# Nanobody swaps against a BolA family regulator

The target is a BolA family transcriptional regulator from unclassified Betaproteobacteria, possibly a single domain of it.

Target sequence: MNKLIDEIEKKLRSNLNPTEFDIWDESDAHKGHAGATDGASHFFVRVVSSKFTNLNRVQRHKLVYGLLDGYIPKKIHALSIQAITPDESKL

Starting nanobody, numbered sequentially along the chain: EVQLVESGGGLVQAGGSLGLSCSASGLVSSIKGVGWYRQAPGKQREFVARITSGGTIRYADTVKGRFTISRDNAKNTVYLQMNSLKPEDTAVYYCSSLTLDYEFYWGQGTLVTVSS

Co-folded model of the target and the binder:
């Protein structure tokens, strides 16, 4: 179901105004672990935003995590974050 | 560590079809999934479709029912079959991979032009 993905995307896009956004549902890759909880979800997000300018890695992580307050840990079991600026993301 | 090469772009009339290929080389065992993204002039790059190593597929809403992603593991190649093409599908199409260490690798892109 993509409902949670849509909620995460909306939350992050509206607050970070990214030039690039991507989200990967990795829950299937983790289902093989013993005791995987139903409804637990593992996500990876890539966010490219100028709002990360002058923030270090810890500050960027806290910013993204804070925007998803209320989703962790119940709806989002694990979240891996790539938070970079447009200059850092050049092809 | 991973190199991606797109092919199959070109000019096609609206309503037509075009198939894209993405060949992966290098440390292909590290790939968690391969996706297609597109960028029209002056616009942000947008997600089109993705297939994970576990076989999970996701499409952008704008292409559902028209585009089909598939892969051939023996050839390390991912395909994007684009049907019922519209002028708004005109863009440079990029293949991208995400690896186990959460690094993104990108191809150089292939241009798709859909004429009316």
């Amino acid at each position: 179901m993509n409902k949670l993905i849509d909620e995460i995307e909306k939350k992050l896009r509206s607050n970070l105004n990214p030039t690039e956004f991507d989200i990967w549902d990795e829950s299937d890759a983790h289902k093989g672990h013993a005791g995987a909880t139903d409804g637990a979800s593992h996500f990876f997000v890539r966010v490219v935003s100028s709002k990360f300018t002058n923030l270090n890695r810890v500050q960027r992580h806290k910013l993204v995590y804070g925007l998803l307050d209320g989703y962790i840990p119940k709806k989002i079991h694990a979240l891996s974050i790539q938070a970079i600026t447009p200059d850092e993301s050049k092809l | 560590e991973v190199q991606l090469v797109e092919s199959g772009g070109g000019l096609v009339q609206a309503g037509g079809s075009l198939g894209l290929s993405c060949s992966a080389s290098g440390l292909v065992s590290s790939i968690k999934g391969v996706g297609w993204y597109r960028q029209a002039p002056g616009k942000q790059r947008e997600f089109v479709a993705r297939i994970t190593s576990g076989g999970t597929i996701r499409y952008a809403d704008t292409v559902k029912g028209r585009f089909t992603i598939s892969r051939d593991n023996a050839k390390n190649t991912v395909y994007l079959q684009m049907n019922s093409l519209k002028p708004e599908d005109t863009a440079v199409y990029y293949c991208s991979s995400l690896t186990l260490d959460y690094e993104f690798y990108w191809g150089q892109g292939t241009l798709v032009t859909v004429s009316s």

Every structure here is computed, and every gain, loss or tie is an estimate rather than a measurement.

## The CDR2 and CDR3 loops

Step 1 swaps T56V in the binder's CDR2, replacing a hydroxyl with a methyl. The starting design is the template, meaning the best design so far, and it has no reliable pose from which to read Thr56's contacts. The predicted effect on target engagement is negligible. The variant's placement is equally uncertain, and the template stays.

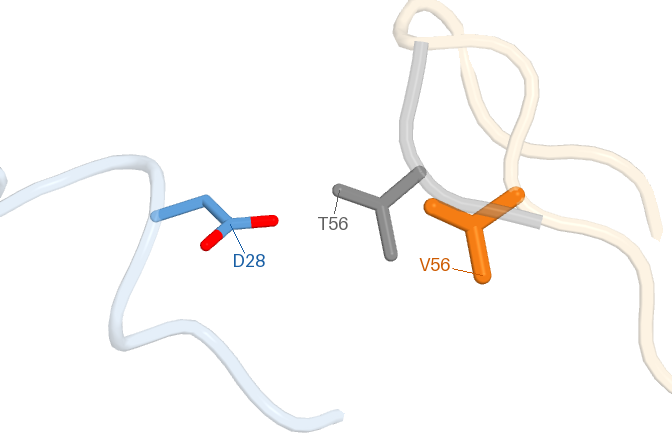
T56V near target Asp28, with the old side chain gray, the new one orange and target residues blue. Each close-up shows one of several predicted models, with close polar atoms joined by dashes; the text counts only contacts that most of the models share.

Step 2 is R50L+R58N, removing two CDR2 arginines that have no assignable partners in this template. The pair weakens predicted binding and is dropped. Neither design docks convincingly, so contacts cannot explain the difference.

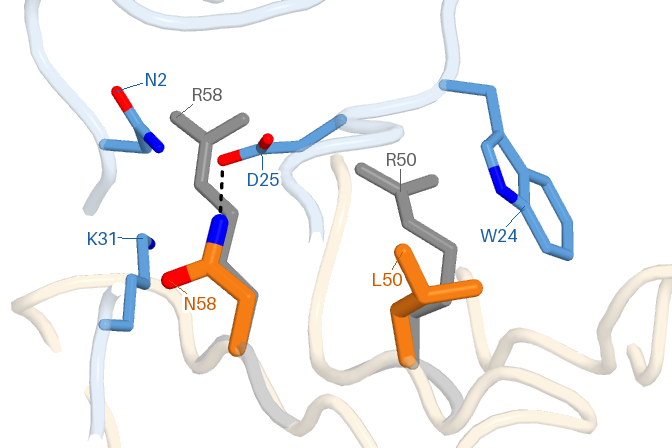
R50L+R58N with target Asn2, Trp24, Asp25 and Lys31, the old binder overlaid on the new pose.

Step 3 is F104D, which trades a CDR3 aromatic ring, also without known partners, for a carboxylate. Here modelled binding improves, and the variant becomes the template. A credible pose appears, with Asp104 forming a salt bridge to target Arg46 and hydrogen bonds to target Gln82 and Ser89. This polar, positively charged spot probably suits an acid because it offers interactions that phenylalanine cannot make.

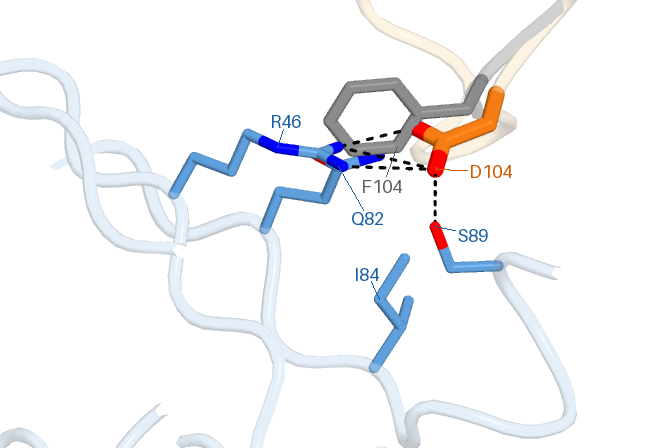
F104D with target Arg46, Gln82, Ile84 and Ser89, the old binder overlaid on the new pose.

Step 4 tries R58N alone. In the template, Arg58 forms a salt bridge with target Asp22 while lying near the like charge of target Arg13. Next to the template, the variant is predicted to bind far worse. Its pose is no longer dependable. Asparagine is short and neutral, so the lost bridge likely outweighs any relief from repulsion.

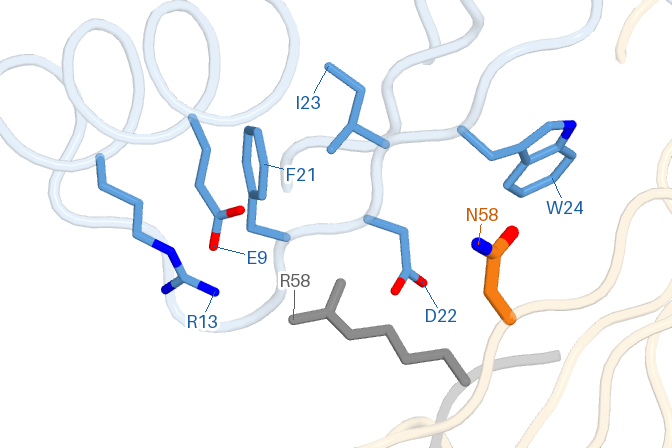
R58N with target Glu9, Arg13 and the stretch from Phe21 to Trp24.

Step 5 is T99L+E103T+D104K, all in CDR3. Thr99 has no consistent partner, Glu103 grazes target Gln82, and Asp104 pairs with target Arg46. With these swaps in the sequence, expected affinity is lower, and no clear pose remains. A lysine facing Arg46 is a plausible cause, though the three swaps cannot be separated.

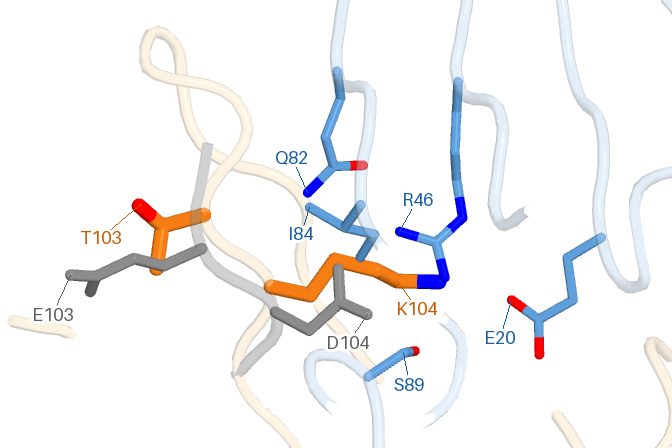
D104K and E103T with target Glu20, Arg46, Gln82, Ile84 and Ser89, the variant overlaid on the template's pose.

Step 6 is R58Y+L98I. Arg58 bridges to target Asp22, and CDR3's Leu98 rests against target Trp24. Predicted engagement falls sharply, and the docking becomes uncertain. Tyrosine cannot replace the salt bridge, consistent with step 4, but isoleucine's different branching may also disturb the packing.

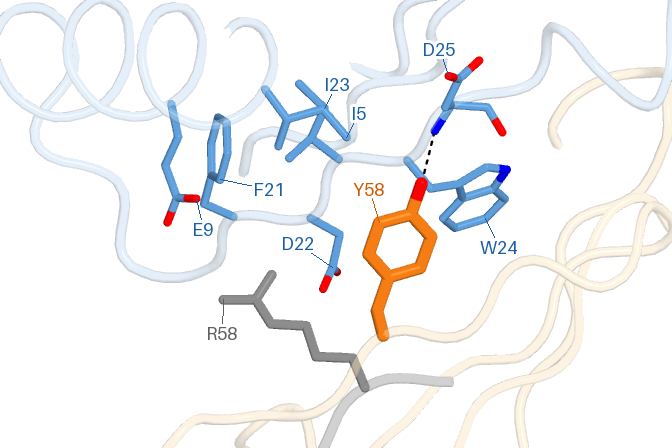
R58Y with target Ile5, Glu9 and the stretch from Phe21 to Asp25.

Step 7 tries R50L alone. Arg50 forms another salt bridge with target Asp22 and lies against target Trp24. The swap greatly weakens modelled binding, leaving no trustworthy pose. Leucine keeps hydrophobic surface but gives up charge and reach, which this acidic strand apparently needs.

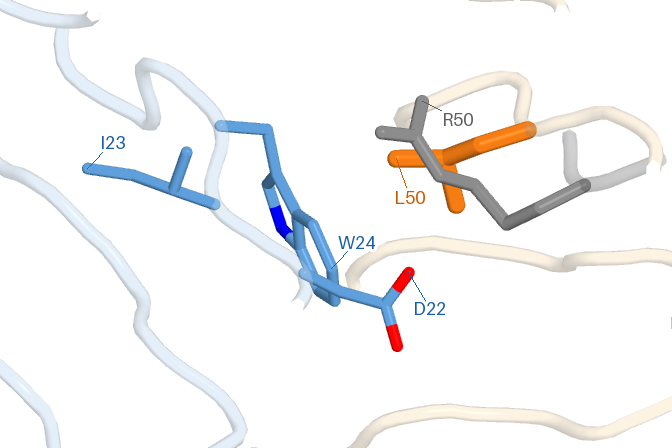
R50L with target Asp22, Ile23 and Trp24.

Step 8 is T52S+R58K+D104E, three conservative swaps. Thr52 in CDR2 sits against target Trp24, while Arg58 and Asp104 hold their bridges to target Asp22 and Arg46. In this case computed binding worsens, and the pose is unresolved. Every charge is preserved, which suggests that side-chain length and shape matter at one or more of these positions.

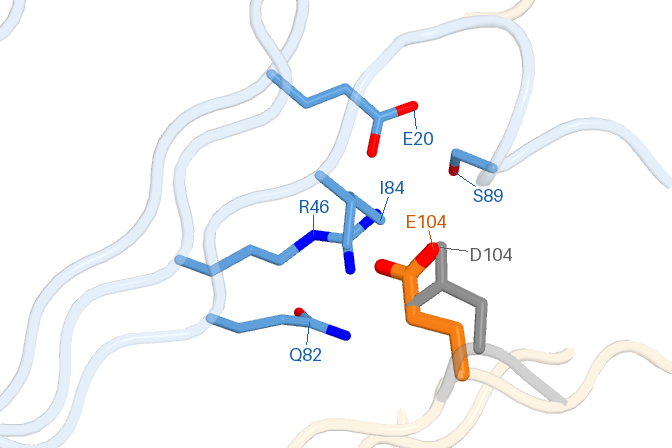
D104E with target Glu20, Arg46, Gln82, Ile84 and Ser89, the variant overlaid on the template's pose.

Step 9 is T52I+Y102P. Thr52 contacts target Trp24, and CDR3's Tyr102 leans on Arg57 in a target helix. Compared with the template, the variant is expected to bind much worse. It has no settled placement. Proline removes the ring and constrains the loop backbone, while isoleucine changes the fit at Trp24, and either could be responsible.

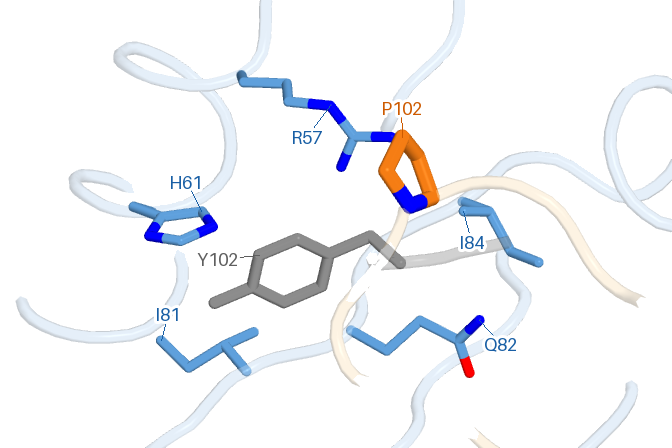
Y102P with target Arg57, His61, Ile81, Gln82 and Ile84, the variant overlaid on the template's pose.

Step 10 is T52L+D101S+D104K. Besides Thr52 at target Trp24 and Asp104 at target Arg46, it changes Asp101, a CDR3 residue that brushes target Arg57. Once these are in, predicted affinity is far lower, again without a reliable pose. Removing two acids near target arginines and adding a lysine probably spoils the charge match, although Leu52 may contribute.

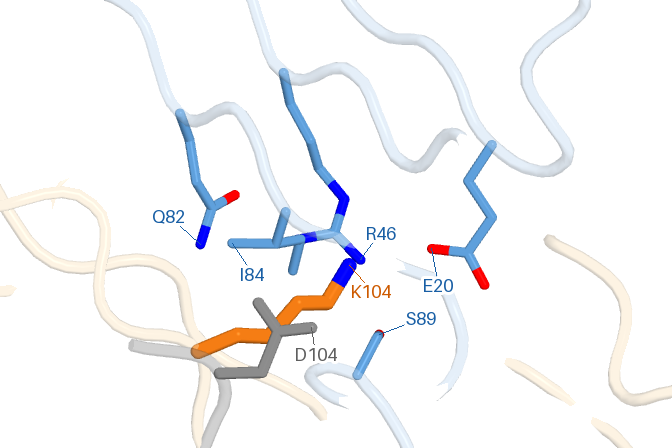
D104K with target Glu20, Arg46, Gln82, Ile84 and Ser89, the variant overlaid on the template's pose.

## CDR3 and the target's helices

Step 11 is Y102R+E103F. Tyr102 lies against target Arg57, and Glu103 only skims target Gln82. Modelled engagement improves, and both swaps join Asp104 in the template. Arg102 forms a salt bridge with target Glu88, despite sitting near target Arg60. Phe103 lightly touches target Gln82, Ile84 and Glu88, and binder Leu100 gains a backbone hydrogen bond to target Arg57. The new bridge may help, but neither swap is tested alone.

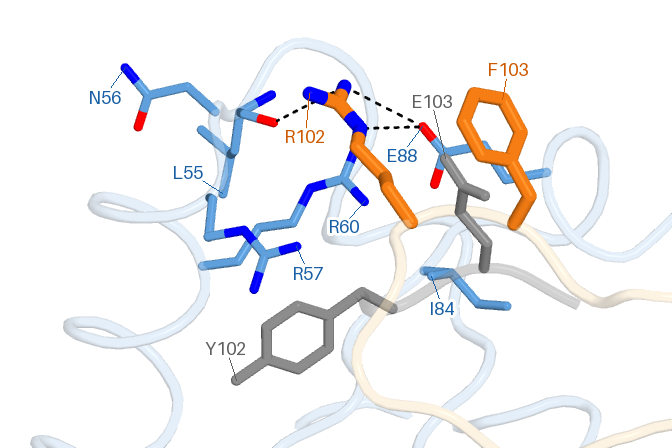
Y102R+E103F with target Leu55, Asn56, Arg57, Arg60, Ile84 and Glu88, the old binder overlaid on the new pose.

## Around the target's strands

Step 12 is T52S+T99M. Thr52 meets target Trp24, and Thr99 now makes a backbone hydrogen bond to target Gln82. The pair severely weakens predicted binding, and the pose becomes doubtful. Serine lacks a methyl group that may fit against Trp24, but this step cannot clear methionine.

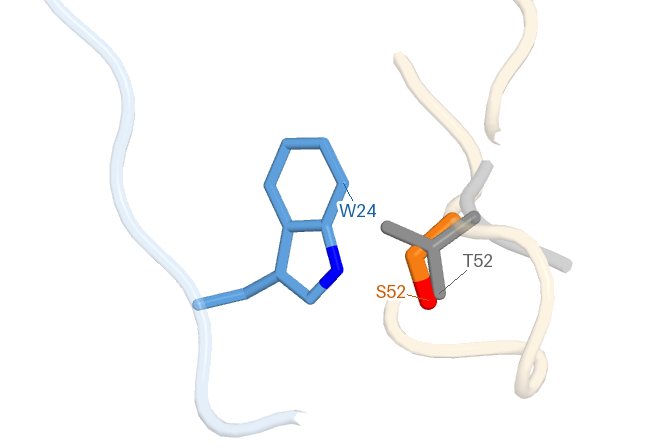
T52S with target Trp24, the variant overlaid on the template's pose.

Step 13 is T56V+L98Y+T99M. Thr56 has no lasting contact, Leu98 nestles against target Trp24 and Arg46, and Thr99 bonds through its backbone to target Gln82. This time computed binding improves, and all three swaps enter the template. Val56 just reaches target Trp24 and Asp25, Tyr98 keeps leucine's partners, and Met99 keeps the backbone bond.

Elsewhere, framework Tyr37 of the binder now packs against and hydrogen-bonds to target Glu20, and Asp101 bonds to target His61. Backbone bonds from Leu100 to target Arg57 and from Asp101 to target Gln82 disappear, as does Arg102's close approach to target Arg60. The gain belongs to the set, though Met99's presence makes Ser52 the likelier problem in step 12.

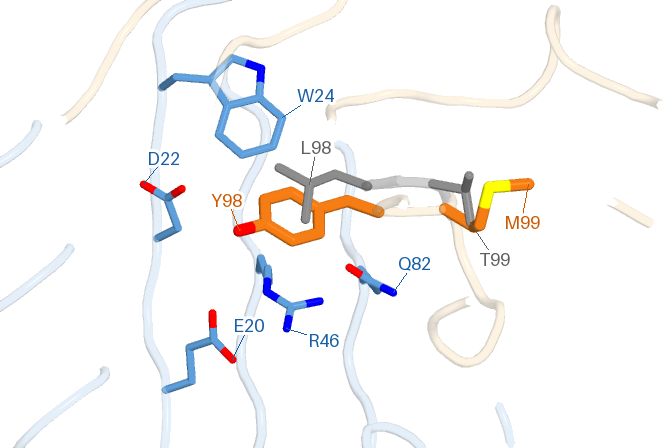
L98Y and T99M with target Glu20, Asp22, Trp24, Arg46 and Gln82.

Step 14 is M99G, removing the side chain of a residue whose backbone bonds to target Gln82. Next to the template, the variant is predicted to bind about equally well, so Met99 stays. Gly99 keeps the bond, which suggests that the side chain matters little. Binder Lys32 gains contacts with target Trp24 and Glu26, and Arg50 bridges to target Glu20, while binder Arg45 loses its links to target Glu20 and Ser89. These shifts may roughly cancel.

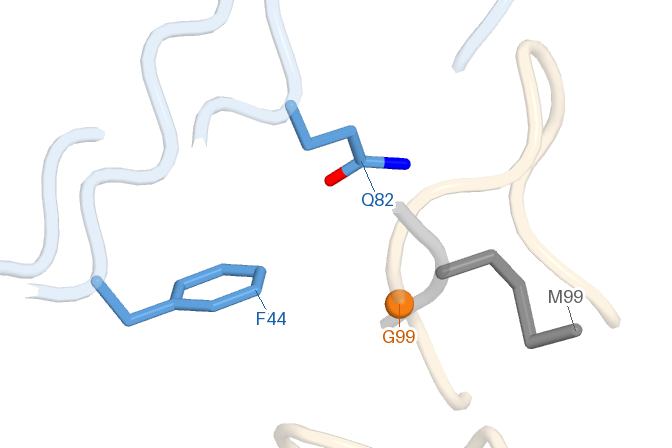
M99G with target Phe44 and Gln82.

Step 15 is R58Y+D101G. Arg58 pairs with target Asp22. Asp101 now packs against and forms a salt bridge with target Arg57, hydrogen-bonds to target His61, and pairs backbone to backbone with target Ile81. With both swaps present, expected affinity is much lower, and no convincing pose survives. Two salt bridges are removed together and glycine may loosen the loop, so the cost cannot be apportioned.

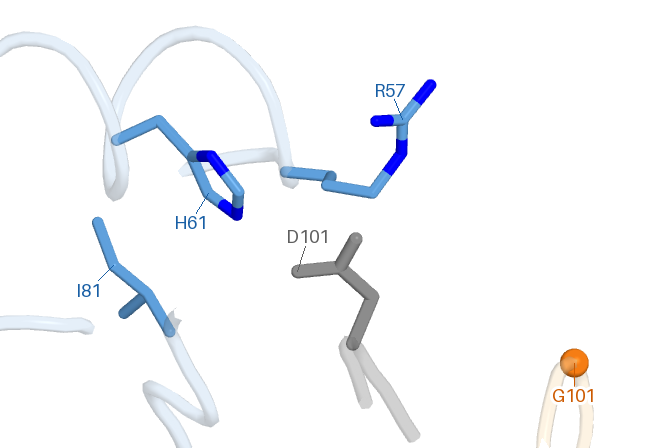
D101G with target Arg57, His61 and Ile81, the variant overlaid on the template's pose.

Step 16 is Y98L, reverting the residue that lies against target Trp24 and Arg46. Predicted engagement is reduced, so Tyr98 stays. Leucine touches the same two residues, but binder Tyr37 no longer packs against target Glu20. This isolates a benefit of tyrosine, whose broad ring probably fits better between an indole and an arginine side chain.

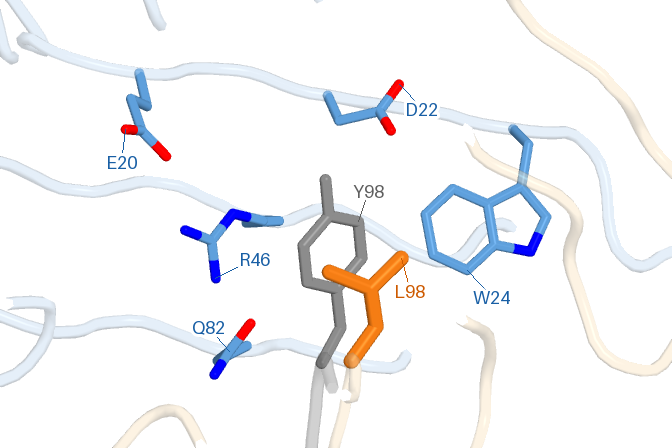
Y98L with target Glu20, Asp22, Trp24, Arg46 and Gln82.

Step 17 tries T52I alone, where Thr52 contacts target Trp24. The swap weakens modelled binding by a wide margin and is dropped. Ile52 still touches Trp24, Lys32 gains a bridge to target Glu26, and Arg50 packs against target Asp22. However, Tyr37's packing on target Glu20, Arg45's hydrogen bond to target Ser89 and Asp101's backbone pairing with target Ile81 are lost. The extra bulk may shift the whole binder. Since designs with serine or leucine here also fare worse, threonine's particular size and hydroxyl may both matter.

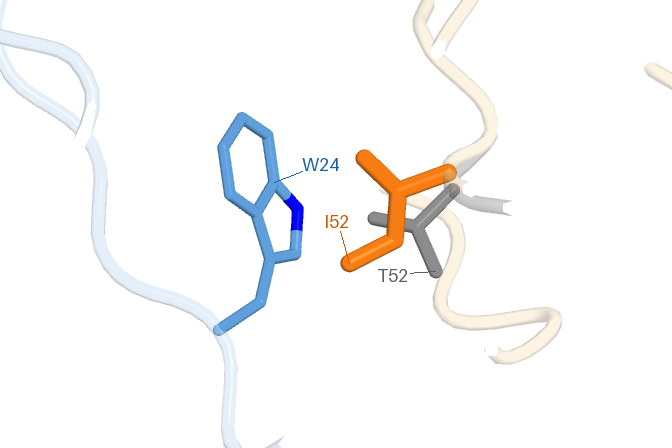
T52I with target Trp24.

## The target's C-terminal end

Step 18 is F103E, restoring the original residue where Phe103 rests against target Glu88. Here predicted binding improves, and the variant becomes the template. Glu103 also packs against Glu88, so the contacts do not explain the gain, particularly with two acids adjacent. The result hints that Phe103 was not the useful swap in step 11, though the background has since changed.

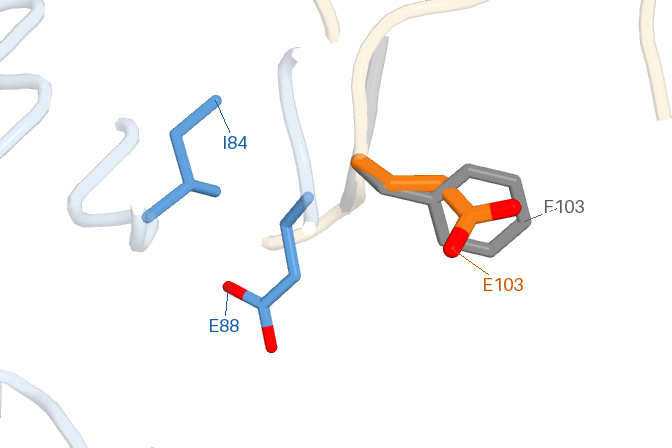
F103E with target Ile84 and Glu88.

## The overall best design

The step 18 variant is the best overall, with a confident modelled interface and far better predicted binding than the start. It carries T56V+L98Y+T99M+Y102R+F104D.

Final sequence: EVQLVESGGGLVQAGGSLGLSCSASGLVSSIKGVGWYRQAPGKQREFVARITSGGVIRYADTVKGRFTISRDNAKNTVYLQMNSLKPEDTAVYYCSSYMLDREDYWGQGTLVTVSS

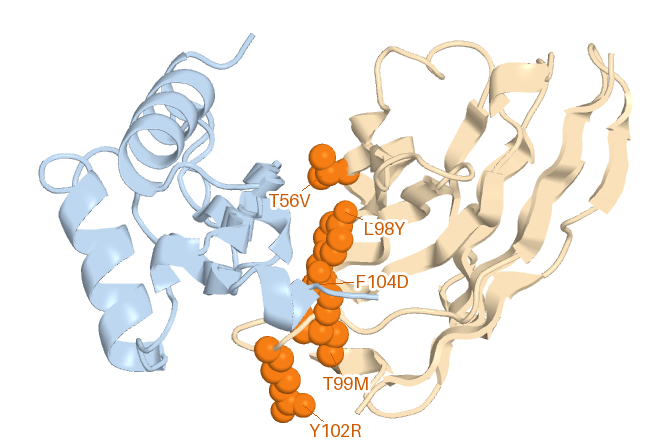
The final complex, with the target pale blue, the binder pale orange and side chains that differ from the start as orange spheres.

## What the predictions favor

On the target's strands, the predictions favor Arg50 and Arg58 paired with target Asp22, and Thr52, Val56 and aromatic Tyr98 around target Trp24. Of those three, single swaps support Thr52 and Tyr98. Binder Asp104 supplies a short acid for target Arg46, Gln82 and Ser89, while Asp101 engages target Arg57, His61 and Ile81, although it is only ever changed in combination.

Position 99 contributes a backbone bond to target Gln82 and tolerates glycine. Arg102 also ends with a backbone bond to Gln82, so its earlier salt bridge is not a lasting feature. Glutamate is preferred to phenylalanine at 103. Untested binder residues complete the surface: Lys32 and Leu100 on target Phe44, Tyr37 on target Glu20, and Arg45, Tyr94 and Trp106 along target Ser89 to Leu91.

The predictions argue against neutral replacements for either CDR2 arginine, isoleucine at 52 and a return to leucine at 98. With less certainty, because they appear only in combined swaps, they also disfavor serine or leucine at 52, losing the acid at 101, proline at 102 and lysine at 104.